The starting design is a 63-residue minibinder whose two helices lie against a helical face of Avd, a diversity-generating retroelement protein from Microcystis. All structures and binding outcomes described here are computed, and none is measured.

Target sequence: MLNFIKAMKELSVIQKCYDLVKWYVPIIERFPRVHKFTIGDRVINQLYNILENLIRAKFAKSKLAKLEYINTELAVLRHQTRLLLDFKLIDLKRYEYVSQLIDELGGELGNWIKSQREREAKPD

Starting binder sequence: MTEQELTERLERLLERADDRGKEIFDGRGPGESKPAVFQKYFDAMDRFKAAVARVRARYAAEQ

Folding the sequences together gives this model.
Amino acid sequence: MLNFIKAMKELSVIQKCYDLVKWYVPIIERFPRVHKFTIGDRVINQLYNILENLIRAKFAKSKLAKLEYINTELAVLRHQTRLLLDFKLIDLKRYEYVSQLIDELGGELGNWIKSQREREAKPD
Amino acid sequence: MTEQELTERLERLLERADDRGKEIFDGRGPGESKPAVFQKYFDAMDRFKAAVARVRARYAAEQ
């Protein structure tokens, strides 16, 4: 049972990231063309970068460095999302909603990092 | 179903989900789209999650 609970925690982080992708994509598809192929493409690429690296981290022998990288890339996504607000590509209501989703993902990623640090710090 | 049979089922479902996850990077055949590979992964993940939820509900009912 404990092995399955650990797997569920990792899968939950991956699912939350996938939920972000599903939220962003249709919104970005409707951006004015000048923004869609600039900041829009950068955000889409960042989302898939985070998602794919979360999945890779699940299968990596040494996860901690990859999880720390993903945490940094999530911070980049936060800044990119603020640019969408500043350029009026999303309104304040959408910005506040997605910021909450990013914070929830970041919290669960932080818990995974903490658990991984504790696991790697214990000698066997 | 015995506890061992339940554990083996959960292990098989997790293994299938892990296999679909690895296919995202290595196992795609010619012509298989990235959305289709992700969908296979999340479908397998959903099956595993549902099985875990049923096991947890069973143990909660035994309390």

On binder helix 1, T7, L10 and E11 surround target F4, while K22 meets target F59 and F25 covers target E52, I55 and R56. Helix 2 sets F38, Y41, F42, M45 and F48 along a largely nonpolar stretch of the target. Binder D18 and K34 form salt bridges with target K58 and E52, respectively. Each mutant is compared with the baseline, the best design up to that point.

## Mutant 1: K22L

K22L is predicted to be tolerated, leaving the baseline unchanged. Leucine in helix 1 rests against target F59 as lysine does, so this contact seems not to need a charge, although the binder's pose differs.

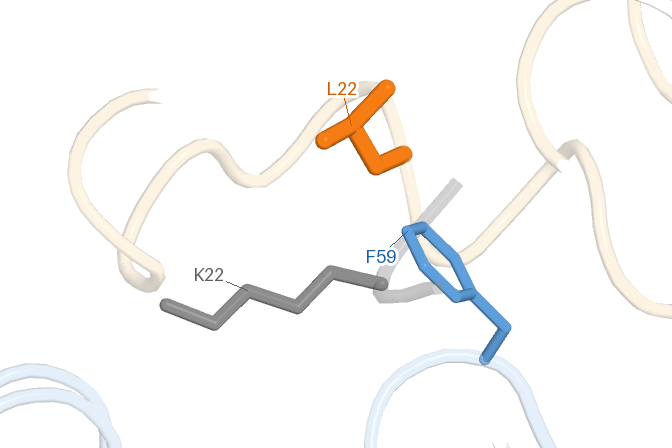
K22L beside target F59, with the old binder overlaid on the new pose and the old side chain in gray, the new in orange and target residues in blue. Throughout, dashed lines are the polar contacts of just the one model drawn; the text goes by what most predictions agree on, which may be fewer bonds.

## Mutant 2: L10I and F42R

Together, L10I and F42R are predicted to be damaging. Binder I10 still touches target F4. In helix 2, arginine keeps phenylalanine's contact with target Y18, loses I14 and Q15, and approaches the like-charged target K22. Repulsion and poorer packing may contribute, but neither mutation is isolated.

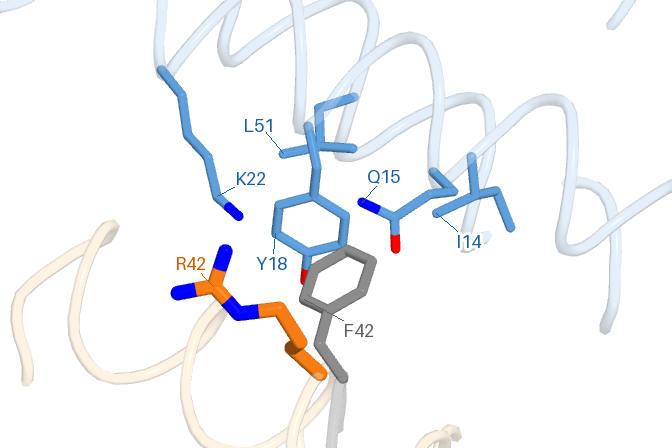
F42R with target I14, Q15, Y18, K22 and L51.

## Mutant 3: L10I and F42Y

Pairing L10I with F42Y is also predicted to be damaging. Tyrosine retains target I14 and Y18 but loses Q15. As in the previous mutant, binder I10 stays on target F4 while T7 and E11 leave it, so the shared L10I could be partly responsible.

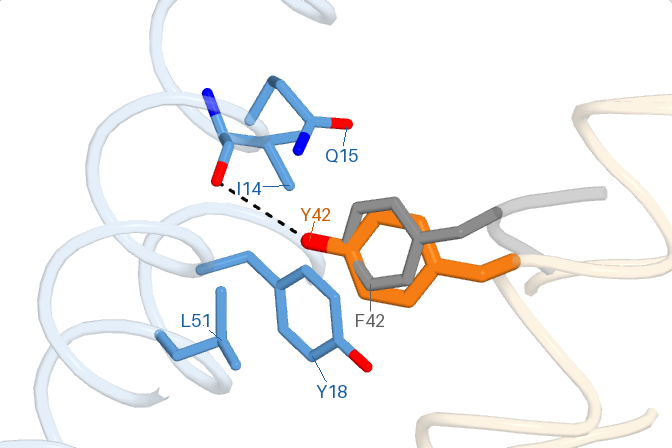
F42Y with target I14, Q15, Y18 and L51.

## Mutant 4: K49E

K49E is predicted to be damaging. The helix 2 lysine lies against target M8, whereas glutamate only grazes target L11. The shorter, acidic side chain probably covers this nonpolar surface less well.

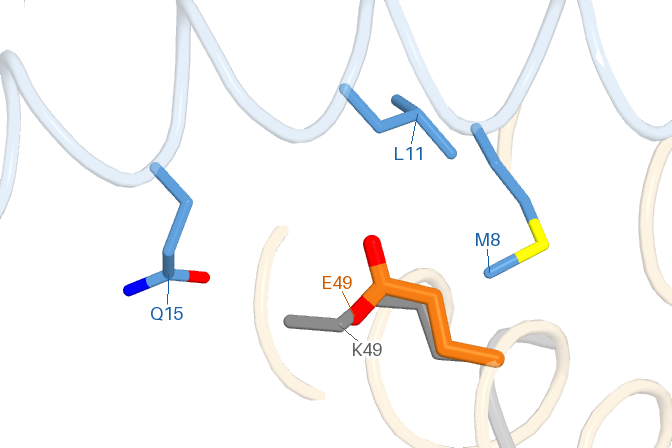
K49E with target M8, L11 and Q15.

## Mutant 5: T7Y

T7Y is predicted to be tolerated and is not retained. Near the start of helix 1, the side chain trades target F4 for M1, suggesting room for a ring at this edge of the interface.

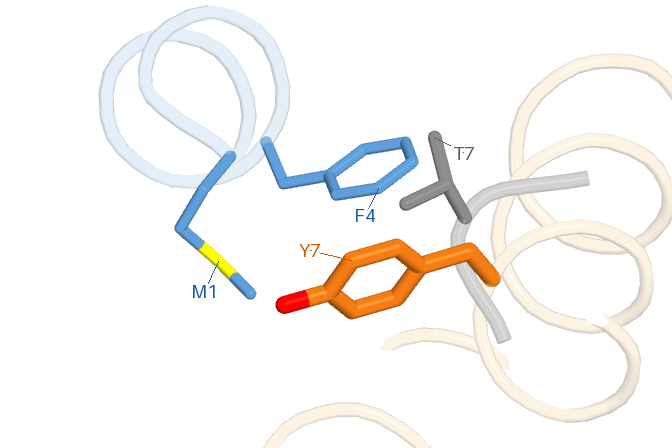
T7Y with target M1 and F4.

## Mutant 6: F42Y and F48Y

Combining F42Y and F48Y is predicted to be severely damaging, and no reliable binding mode emerges. The baseline's F48 sits among target F4, M8 and L11, where a hydroxyl may be costly to bury, though F42Y could share the blame.

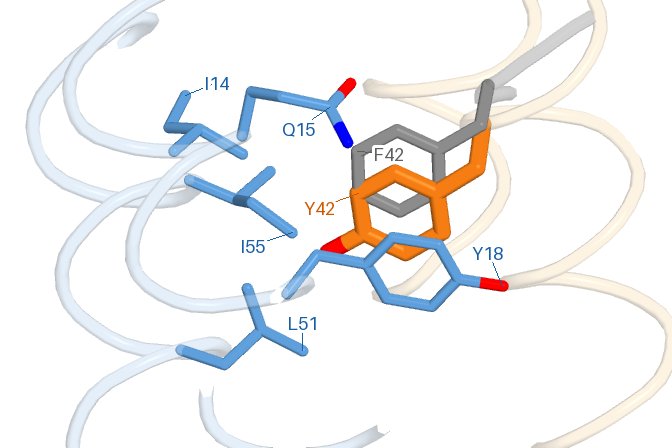
F42Y with target I14, Q15, Y18, L51 and I55.

## Mutant 7: D46H

D46H is predicted to be tolerated, and the baseline stands. Aspartate in helix 2 hardly reaches target Q15, while histidine leans on it and forms a hydrogen bond. That bond may only offset the lost interactions with water.

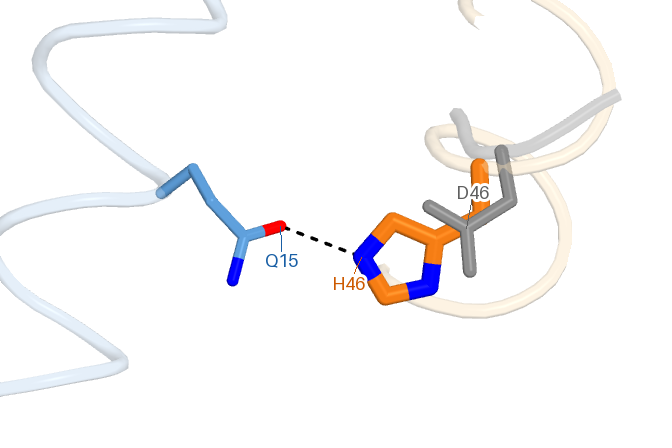
D46H with target Q15.

## Mutant 8: L14F

For L14F, the prediction is a tolerated change, which is not kept. Leucine in helix 1 touches target A7, and phenylalanine also reaches F4, M8 and L11. However, binder T7 and E11 lose target F4 and F25 loses target R56, perhaps cancelling the gains.

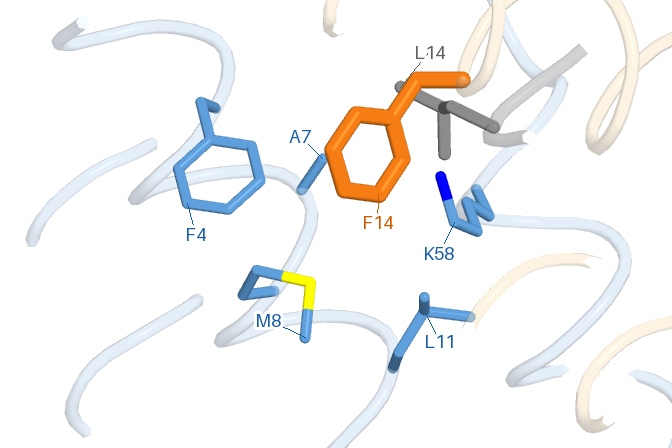
L14F with target F4, A7, M8, L11 and K58.

## Mutant 9: F48M

F48M is predicted to be severely damaging on its own. The binder can no longer be placed with confidence. Since methionine is also nonpolar, the patch formed by target F4, M8 and L11 appears to need phenylalanine's broad, rigid ring.

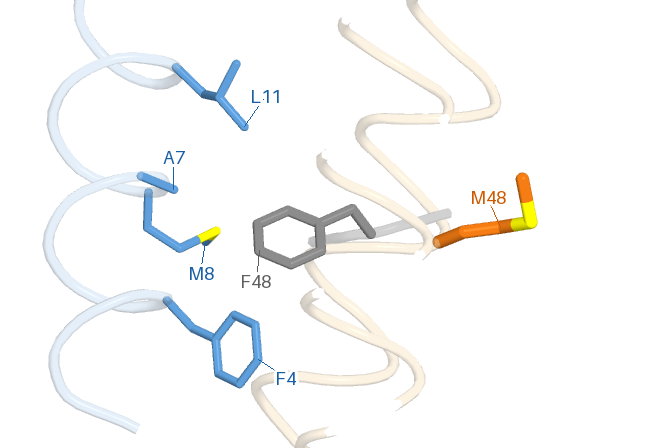
F48M, overlaid on the earlier design's pose, with target F4, A7, M8 and L11.

## Mutant 10: G21A

G21A is predicted to be advantageous and becomes the baseline. Glycine only brushes target I55 and F59, whereas alanine's methyl group settles against F59 and may also stabilize helix 1. Binder T7, L10 and E11 gain contacts with target M1, the last through a hydrogen bond to its backbone.

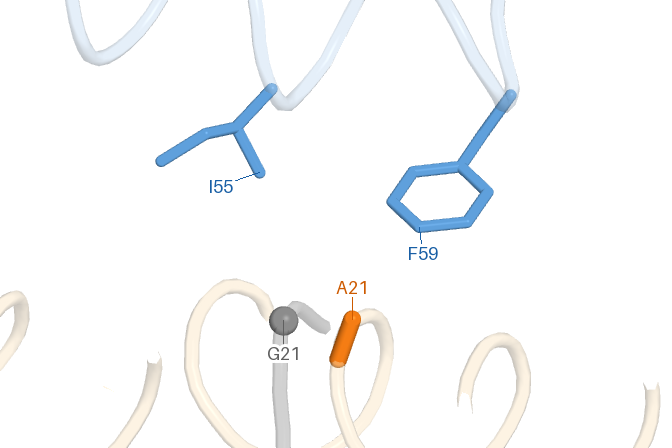
G21A with target I55 and F59.

## Mutant 11: L10V and F25D

L10V with F25D is predicted to be severely damaging and yields no dependable pose. In the baseline, L10 covers target M1 and F4, and F25 covers target I55. Valine shortens one nonpolar anchor and aspartate replaces the other with a charge, so either could explain the loss.

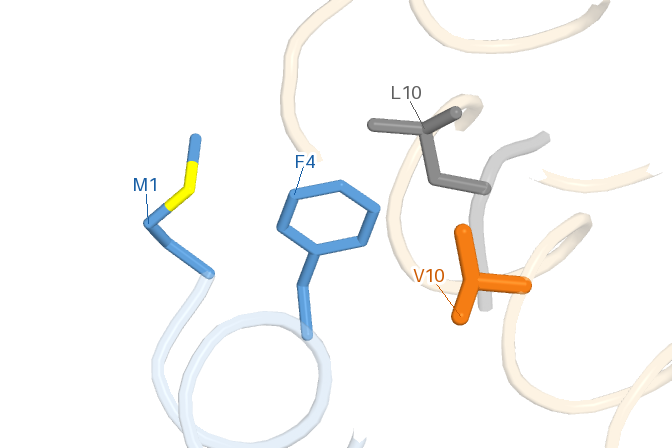
L10V with target M1 and F4.

## Mutant 12: D18Y and F38I

The D18Y and F38I pair is predicted to be severely damaging. Binder residue 18 moves from target F59 to a hydrogen bond with K58. Isoleucine at binder position 38 keeps target Y48 and L51 and gains Y18, but loses E52 and I55. Removing the ring may matter, although its effect is not separated.

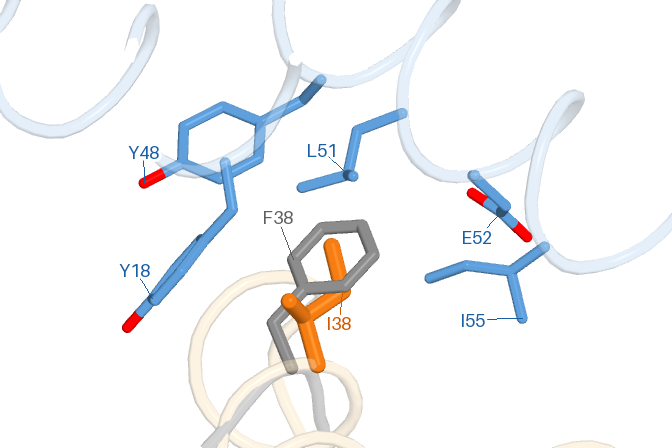
F38I with target Y18, Y48, L51, E52 and I55.

## Mutant 13: F38H and F48H

F38H and F48H together are predicted to be severely damaging, leaving the binder's placement uncertain. Histidine is smaller and more polar than phenylalanine, and probably suits neither the target surface around L51 and I55 nor that around F4, M8 and L11.

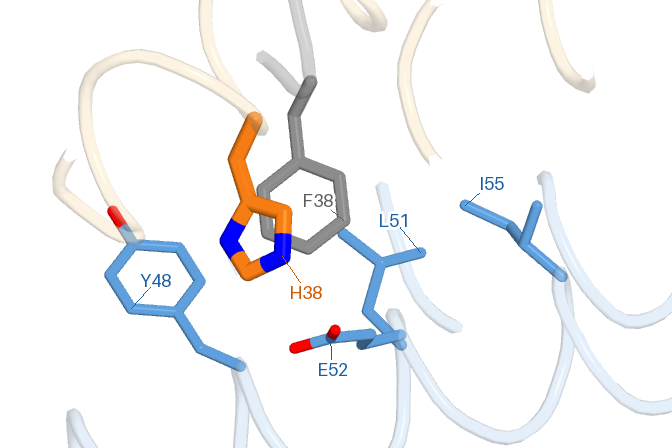
F38H with target Y48, L51, E52 and I55.

## Mutant 14: K34P

K34P is predicted to be advantageous and is carried forward. The salt bridge with target E52 gives way to proline resting on target Y48, and binder Y41 gains target I14. Proline often fits the start of a helix, so it may steady helix 2 while offering a nonpolar face to the aromatic ring.

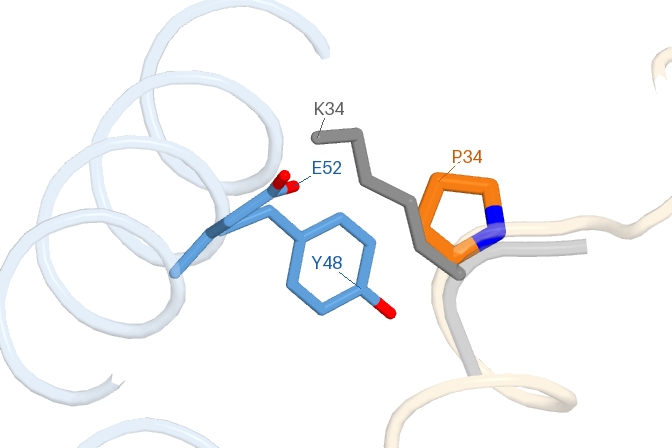
K34P with target Y48 and E52.

## Mutant 15: K22R and M45R

K22R and M45R are jointly predicted to be advantageous, and both enter the baseline. Binder R22 stays on target F59, which A21 regains after losing it in the previous mutant. At binder position 45, a faint contact with target L11 becomes a hydrogen bond to Q15. Either arginine could supply the benefit.

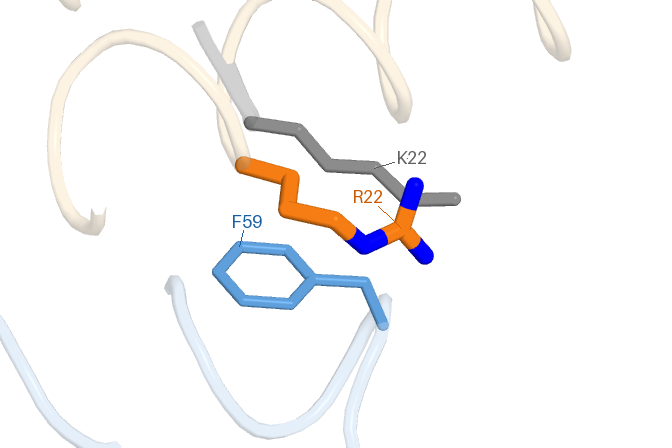
K22R with target F59.

## Mutant 16: D18N

D18N is predicted to be tolerated but is not adopted. The salt bridge to target K58 disappears, and asparagine only skims K58 and F59. This charge pair apparently contributes little.

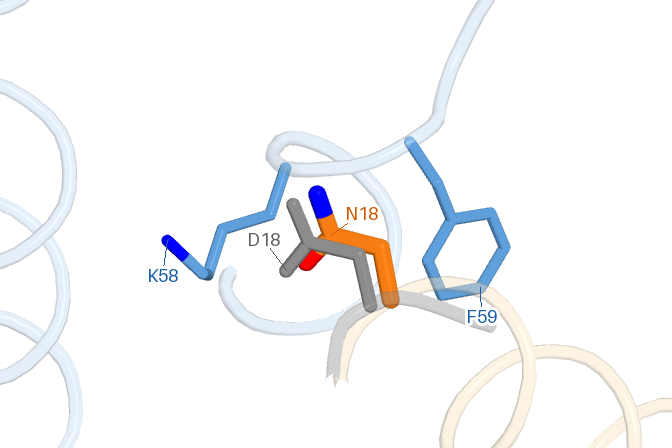
D18N with target K58 and F59.

## Mutant 17: A17M and R45S

A17M with R45S is predicted to be advantageous, giving a new baseline. Neither new side chain touches the target consistently, so their own contacts do not explain the gain. Binder K49 takes over the hydrogen bond to target Q15 from R45, and R22 gains one to the backbone of target F59.

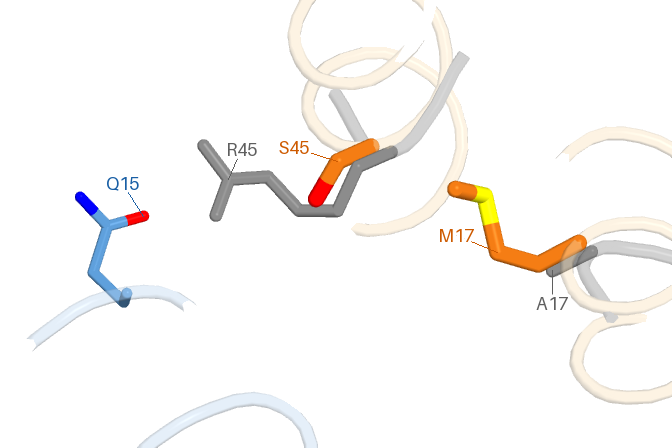
R45S and A17M with target Q15.

## Mutant 18: E11L and R28I

E11L with R28I is predicted to be severely damaging, and no trustworthy pose is found. The baseline's E11 scarcely meets target M1 and N3, while R28, in the binder's loop, forms a salt bridge with target E52 despite the nearby positive R56. Losing that bridge is a plausible but unisolated cause.

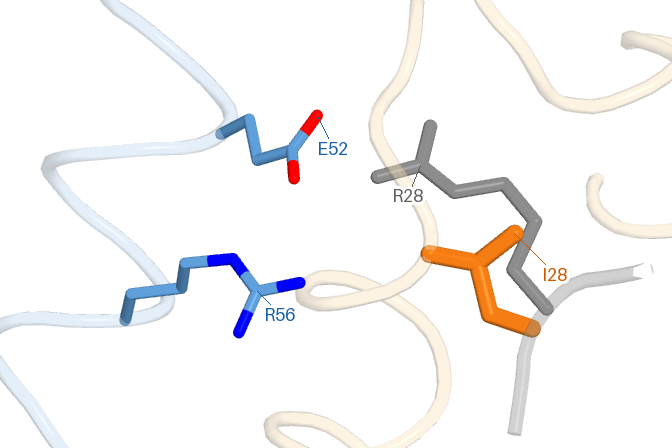
R28I, overlaid on the earlier design's pose, with target E52 and R56.

## Mutant 19: T7V and F38I

The combination of T7V and F38I is predicted to be damaging. Valine preserves threonine's contact with target M1, while isoleucine again exchanges target E52 and I55 for Y18. The repeated pattern points toward F38I without proving it.

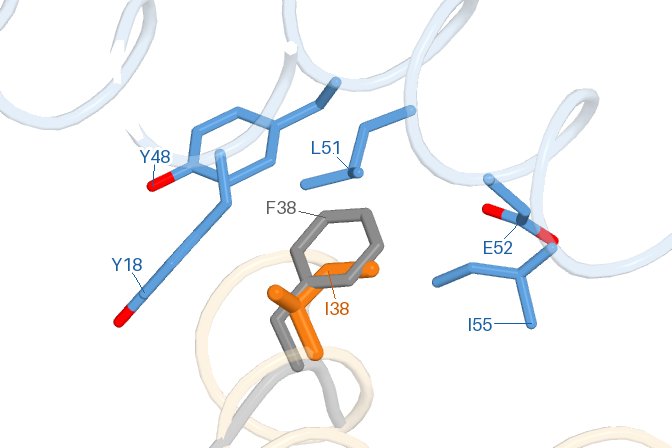
F38I with target Y18, Y48, L51, E52 and I55.

## The final design

The best design is mutant 17, which differs from the start by A17M, G21A, K22R, K34P and M45S. Its predicted binding is far better than the starting design's, and its interface is modelled with confidence.

Final binder sequence: MTEQELTERLERLLERMDDRAREIFDGRGPGESPPAVFQKYFDASDRFKAAVARVRARYAAEQ

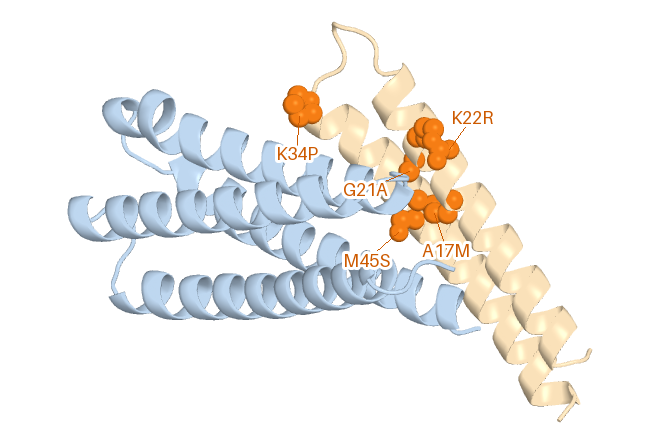
The final complex, with the target in pale blue, the binder in pale orange and side chains that differ from the start as orange spheres.

## What the target wants

The predictions favor a row of phenylalanines along the target's nonpolar face. The clearest case is binder F48, on target M8 and L11, where even methionine is damaging. Evidence from paired mutations also supports binder F38 on target Y48, L51, E52 and I55, F42 on target I14, Y18 and L51, and F25 on target E52 and I55, along with L10 on target M1 and F4.

Around these anchors, the predictions favor a small nonpolar residue at binder position 21 against target F59, proline at 34 against target Y48, and lysine over glutamate at 49. Binder R22, M17, S45 and R28 are supported only in combinations, while positions 7, 14, 18 and 46 each accept a substitution.

The changes to avoid are smaller or more polar replacements for the aromatic anchors. An added hydrogen bond or broader contact does not by itself ensure better predicted binding, and some salt bridges appear dispensable.